# Mutational analysis of a minibinder against a Pseudomonas immunity protein

Target, an immunity protein from Pseudomonas: MNIIEQIVKNEPLEEIVTVFALLKPLPHLDMMIRRHNPELVQHGELERTYTKLFEAGILAIGQKGLCIKGPNWKAPKFFLEKRYT

Starting minibinder, 66 residues: MSKNYKKKLKNAKDEDEIKDVYMDFLEDQAERFIKSGEDVEEIAQKFPKERKKYFSDYYDKYDFLQ

Structure prediction before any mutation:
Amino acid sequence: MNIIEQIVKNEPLEEIVTVFALLKPLPHLDMMIRRHNPELVQHGELERTYTKLFEAGILAIGQKGLCIKGPNWKAPKFFLEKRYT
Amino acid sequence: MSKNYKKKLKNAKDEDEIKDVYMDFLEDQAERFIKSGEDVEEIAQKFPKERKKYFSDYYDKYDFLQ
Repeated sequence: MNIIEQIVKNEPLEEIVTVFALLKPLPHLDMMIRRHNPELVQHGELERTYTKLFEAGILAIGQKGLCIKGPNWKAPKFFLEKRYT
Repeated sequence: MSKNYKKKLKNAKDEDEIKDVYMDFLEDQAERFIKSGEDVEEIAQKFPKERKKYFSDYYDKYDFLQ
């Protein structure tokens, strides 16, 4: 099981999006999540999570479909703990 | 490692196989971020160049690359 599969299967969607929305536009992050854990996003959860994170100031709109860090951005627990390094 | 994508794309028989190669590419870049300790902004700057290198010939063929 590769590291990305482990993250997608084991971590909360909000934490996954907090990190990977900085690297991948929403449609591509959706593809990556659906590859390993489609139940996490099958009812529009991804779009709602982006909206929640924008409203909380965690993410902000960047260029070409990417997000940038918002003023309240904070590295999620799995990233800070280096759980997958 | 990078020549693996070029060979995989050459051998891909249909859209589903191209998409699988692209998803491997997406996951490899995300894994490099998680493991490398590089700033996410530096990786985000490099990713479009690497994506263009391997996938630009397919942009007009497949909607998922848009």

The site on the target was mostly helical. It combined a hydrophobic patch (I3, I4, I7, V19, F20, L22, L23, F79 and Y84) with a more polar region, where N2, K24, H28, R35 and H36 lay alongside M31 and M32. The binder engaged it mainly through helix 2, with further contacts from helix 3 and loops.

All structures and binding outcomes reported here were computed, not measured. Each variant was compared with the baseline, the best design up to that point. Mutations always refer to the binder.

## 1. F33H and F47Y

Binder F33, in helix 2, lay against target V19, L23 and F79, and F47, in helix 3, against target K24. Introducing F33H and F47Y kept predicted affinity about the same, and the baseline was retained. H33 lost target V19 and Y47 only grazed the target, while binder L26 gained target H28. These small changes may have offset one another.

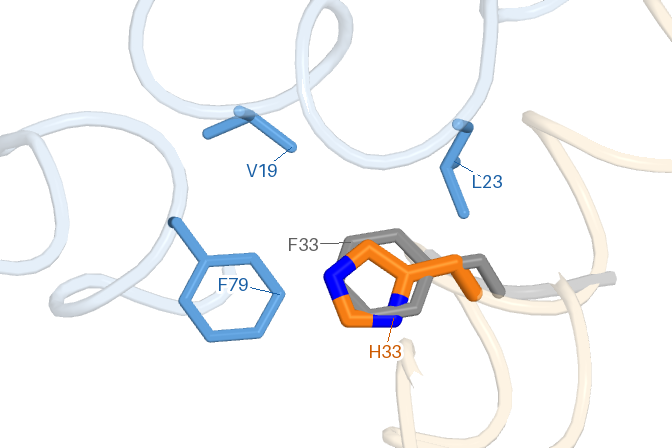
F33H beside target V19, L23 and F79, with the old side chain gray, the new one orange and target residues blue. Throughout, dashed lines are the polar contacts of just the one model drawn; the text follows the consensus of the predictions, so the two can differ.

## 2. E31A, F33Y and F47Y

Binder E31, in helix 2, rested on target I3 and I4, while F33 and F47 made the contacts described above. Incorporating E31A, F33Y and F47Y boosted predicted affinity, and this variant became the baseline. A31 and Y33 kept their predecessors' partners, and binder L26 again reached target H28. Removing a charge beside two isoleucines plausibly helped, although no mutation was tested alone.

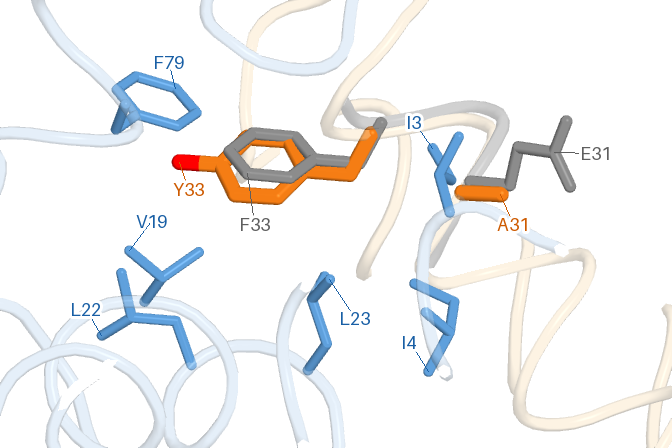
F33Y and E31A with target I3, I4, V19, L23 and F79.

## 3. E27H and R51W

Binder E27, in helix 2, hydrogen-bonded to target N2 and H36 and formed a salt bridge with target R35. R51, in helix 3, skimmed target H28. If E27H and R51W were made, binding would be severely compromised, according to the prediction. The binder could not be placed reliably, so no new contacts could be read. Loss of the carboxylate was a likely cause, though the tryptophan may have contributed.

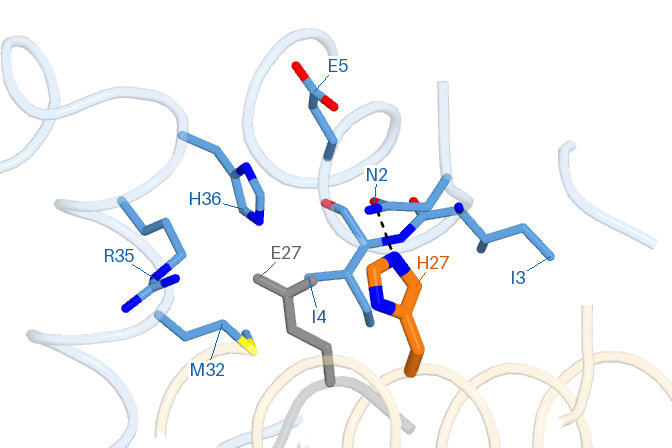
E27H with target N2, I4, M32, R35 and H36.

## 4. M23W and A44I

Binder M23, in helix 2, contacted target M31 and R35, whereas A44, in helix 3, scarcely reached target L23. With M23W and A44I introduced, the model showed looser binding. W23 added target H28 and I44 met target L66, but binder Y22 lost its hold on H28 and binder K19 left M31. The large indole may have displaced its neighbours.

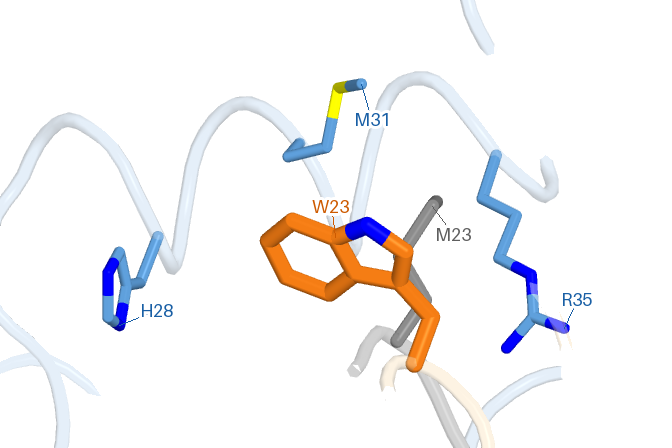
M23W with target H28, M31 and R35.

## 5. Y47I and Q66N

Binder Y47 lightly touched target L23 and H28, and the C-terminal Q66 brushed the same histidine. Upon Y47I and Q66N, the complex was predicted to form about as readily, and the baseline stood. I47 settled against target L23 while N66 remained peripheral, suggesting that neither original side chain was essential in this background.

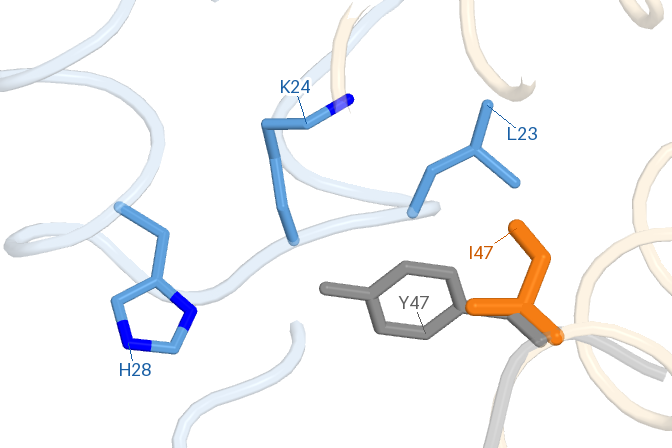
Y47I with target L23, K24 and H28.

## 6. I34W and V40F

Binder I34, in helix 2, sat among target I3, I7, F20, F79 and Y84, and loop residue V40 lay on target L22 and L23. Introducing I34W and V40F lowered predicted affinity. W34 added target F78 and F40 added target V19 and F79, but binder L26 and A31 lost target H28 and I3, respectively. The extra bulk probably shifted helix 2 on the patch.

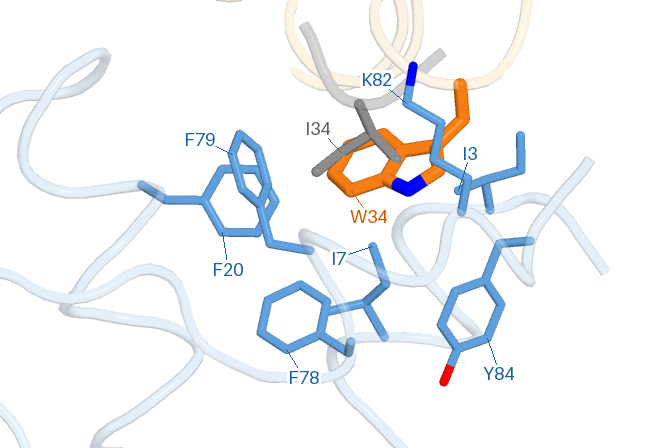
I34W with target I3, I7, F20, F78, F79 and Y84.

## 7. Y22F and E27D

Binder Y22, in helix 2, hydrogen-bonded to target H28, and E27 linked target N2, R35 and H36. Incorporating Y22F and E27D raised computed affinity, and both were carried forward. F22 gave up the hydrogen bond but contacted target H28 and M31, while D27 kept all three polar partners. New hydrogen bonds involving backbone joined binder M23 to target R35 and binder Q29 to target L23. The shorter acid may have let the helix sit closer, but its effect could not be separated from that of Y22F.

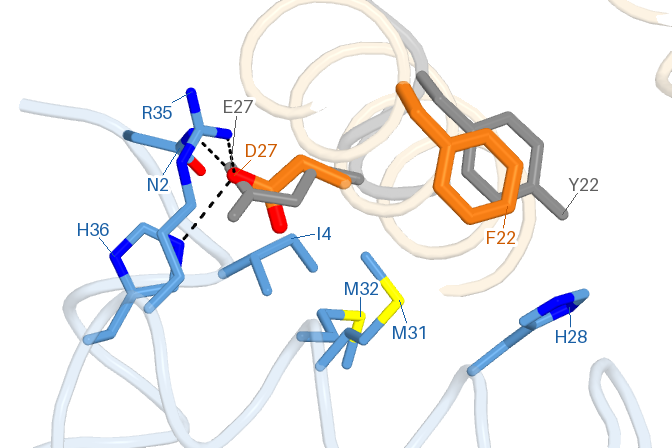
E27D and Y22F with target N2, H28, M31, R35 and H36.

## 8. D27M and K35R

Binder D27 held the polar network with target N2, R35 and H36, and K35, in helix 2, leaned on target I3. If D27M and K35R were made, binding would be expected to suffer. The new arginine kept target I3. M27 fitted against the target without hydrogen bonds or a salt bridge, and binder D24 also lost its bridge to target R35. Nonpolar contact apparently could not replace those interactions.

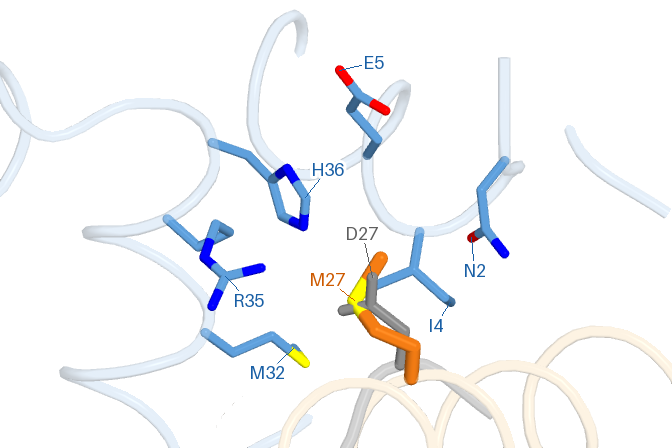
D27M with target N2, I4, E5, M32, R35 and H36.

## 9. L26I and A30W

In binder helix 2, L26 contacted target K24, H28 and M32, and A30 faced target I4, F20 and M32. With L26I and A30W introduced, modelled binding was much looser. W30 reached target K24 and L29, but hydrogen bonds from binder positions 26 and 29 disappeared, as did a salt bridge from binder D20 to target R35. Tryptophan probably wedged the helix away, although the β-branched isoleucine could also have interfered.

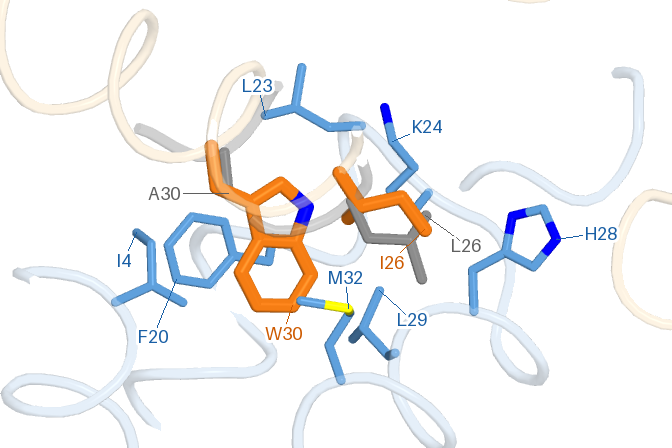
A30W and L26I with target I4, F20, K24, H28, L29 and M32.

## 10. D20Y, D27N and A44Y

Binder D20 and D27, both in helix 2, formed salt bridges with target R35, and A44 touched target L23. Upon D20Y, D27N and A44Y, the complex was predicted to form far less readily. Both bridges vanished, and N27 kept the hydrogen bond to target H36 but not to N2. Y44 found target Q63, L66 and I68. Removing two charges around one arginine seemed the likeliest cause.

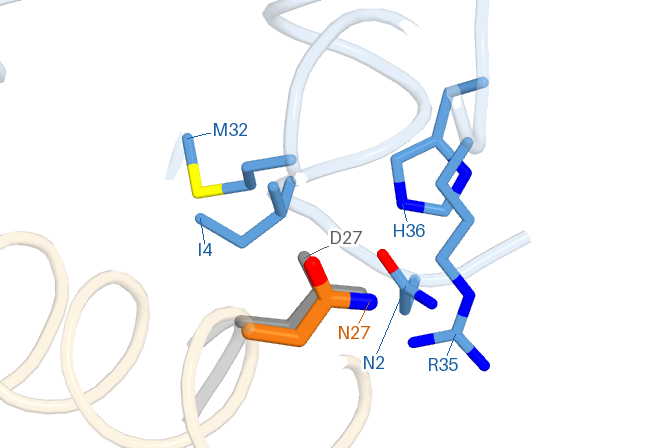
D27N with target N2, I4, M32, R35 and H36.

## 11. M23D, Y33F and Y47L

Binder M23 lay along target R35, and Y33 covered target V19, L23 and F79. In this baseline, Y47 contacted target K24 and P25 and hydrogen-bonded to target H28. Introducing M23D, Y33F and Y47L sharply lowered predicted affinity. D23 bonded to target H28, F33 lost target V19, and L47 touched only target L23. Binder K19 and F22 both left target M31. A carboxylate beside that methionine may have been unfavorable, but the three effects were not separable.

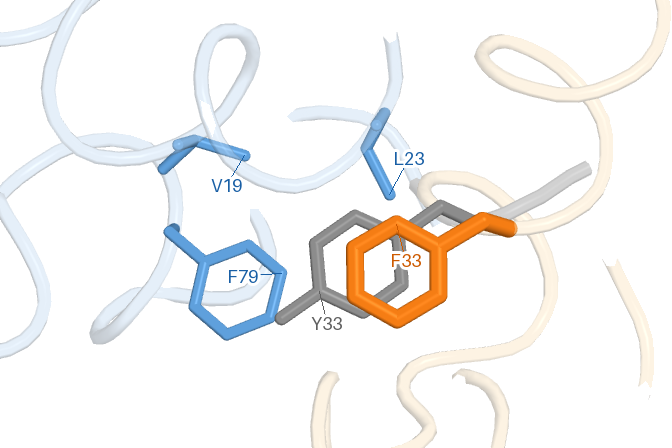
Y33F with target V19, L23 and F79.

## 12. M23L, Q29I and A30S

In binder helix 2, M23 contacted target R35, Q29 hydrogen-bonded to target K24 and the L23 backbone, and A30 faced target I4, F20 and M32. Incorporating M23L, Q29I and A30S did not appreciably alter predicted affinity, and none was adopted. The new leucine added target M31, I29 made no lasting contact, and S30 hydrogen-bonded to target K24. Gains and losses may have balanced.

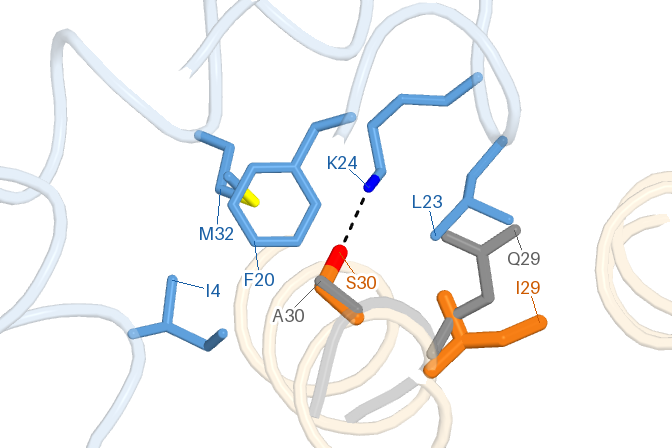
A30S and Q29I with target I4, F20, L23, K24 and M32.

## 13. M23L and V40S

Binder M23 rested on target R35, and V40 on target L22 and L23. If M23L and V40S were made, binding was predicted to improve, and this variant became the baseline. The leucine kept the contact and backbone hydrogen bond with target R35 and added target M31, while S40 largely withdrew from the interface. Better packing at position 23 was a plausible reason, though a contribution from the more polar loop could not be excluded.

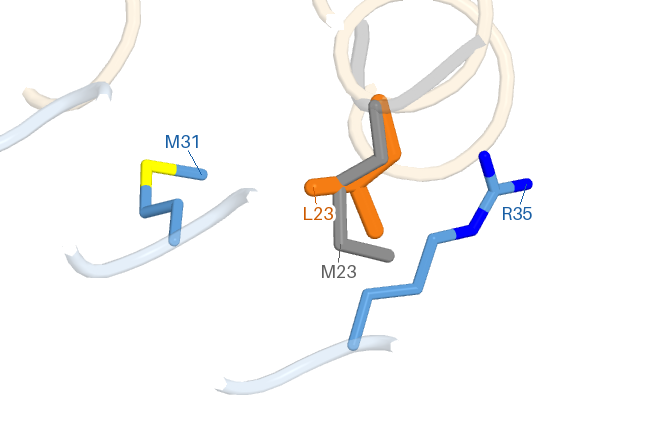
M23L with target M31 and R35.

## 14. Y5N and A30S

Binder Y5, in helix 1, had no persistent target contact, and A30 faced target I4, F20 and M32. With Y5N and A30S introduced, the prediction was looser binding. S30 bonded to target K24 but left M32, and binder Y33 and I43 lost target F79 and L23, respectively. Because A30S had been tolerated in variant 12, Y5N may have disturbed the binder's own fold.

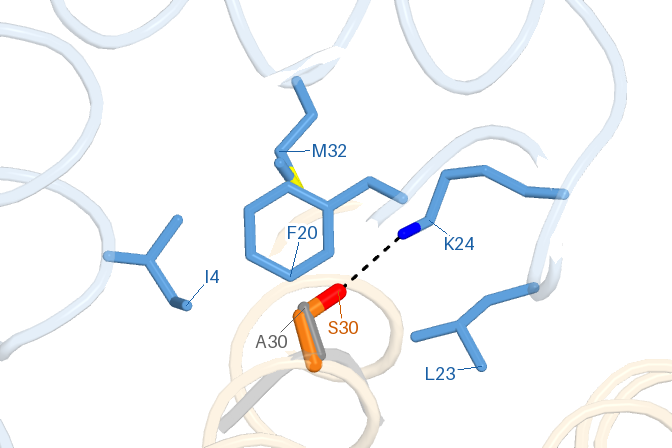
A30S with target I4, F20, L23, K24 and M32.

## 15. N4K, A30S and R51I

Binder loop residue N4 had no stable partner, A30 sat as before, and R51 now lay against target H28. Upon N4K, A30S and R51I, the modelled complex formed about as readily, leaving the baseline unchanged. S30 kept alanine's contacts and bonded to target K24, which lost its backbone hydrogen bond with binder L26. I51 only grazed target H28, but binder Y47 gained packing there, perhaps compensating.

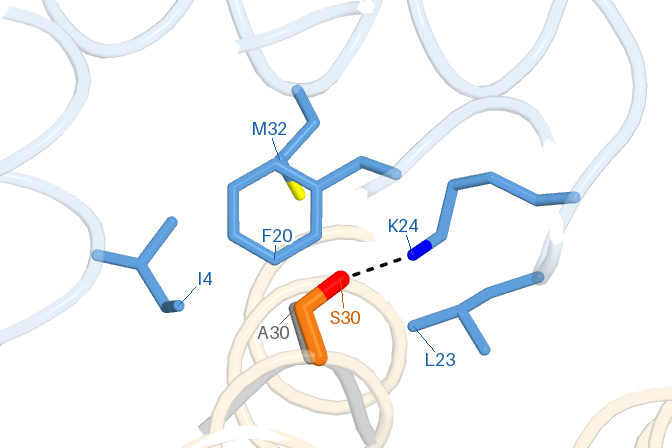
A30S among target I4, F20, K24 and M32.

## 16. M1V, L26Y and R51M

Binder M1 made no regular contact, L26 lay against target K24, H28 and M32, and R51 touched target H28. Introducing M1V, L26Y and R51M greatly lowered predicted affinity. Binder Y26 and A30 both lacked contact with target M32, I34 lost target Y84, and M51 disengaged. Since replacing R51 had been tolerated in variant 15, a poorly fitting tyrosine at position 26 was the likeliest cause.

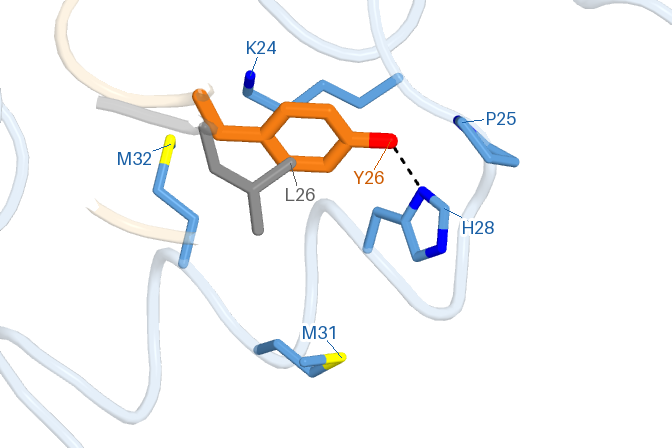
L26Y with target K24, P25, H28, M31 and M32.

## 17. A30S and E41Q

Binder A30 faced target I4, F20 and M32, while E41, in helix 3, had no consistent partner. Incorporating A30S and E41Q left computed affinity essentially unaltered, and the baseline was kept. Q41 just reached target I68. S30 again bonded to target K24 as binder L26 lost its backbone bond there, apparently an even exchange.

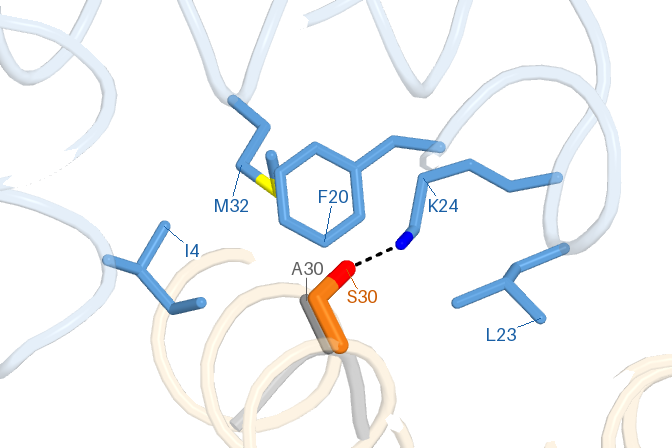
A30S beside target I4, F20, K24 and M32.

## Final design and interface requirements

The best design was variant 13, carrying Y22F, M23L, E27D, E31A, F33Y, V40S and F47Y. It was predicted to bind far better than the starting design, with a confidently modelled interface.

Final sequence: MSKNYKKKLKNAKDEDEIKDVFLDFLDDQAARYIKSGEDSEEIAQKYPKERKKYFSDYYDKYDFLQ

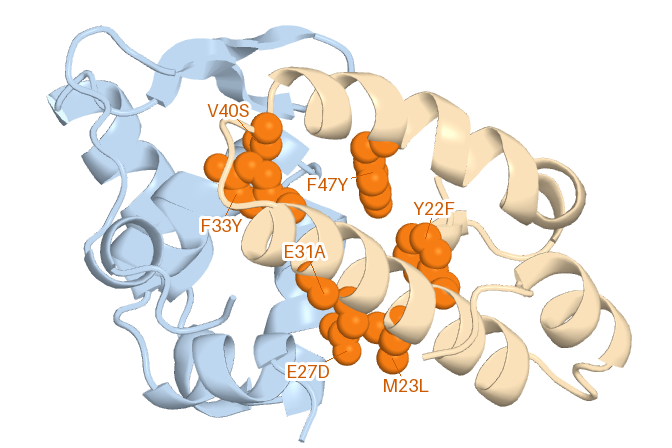
The final complex, with the target pale blue, the binder pale orange and side chains that differ from the start as orange spheres.

The predictions favored a closely seated helix 2 spanning both parts of the site. On the polar side, they favored an acid at binder position 27, aspartate in the best design, engaging target N2, R35 and H36, with further acids such as D24 near that arginine. Binder F22 and L23 supplied nonpolar cover for target M31, and Q29 and Y47 supplied hydrogen bonds around target L23, K24 and H28.

In the middle of the helix, the models preferred leucine at position 26 and a small residue, alanine or serine, at 30. Against the hydrophobic patch, they favored the combination of alanine at 31, tyrosine at 33 and isoleucine at 34. Positions 40 and 51 appeared more tolerant of losing their contacts.

Because mutations were always combined, these assignments are inferences. On that basis, the predictions argued against removing the charge at 27, placing an acid at 23, or putting large aromatic residues at 23, 26, 30 or 34, where added bulk came with the loss of neighbouring contacts.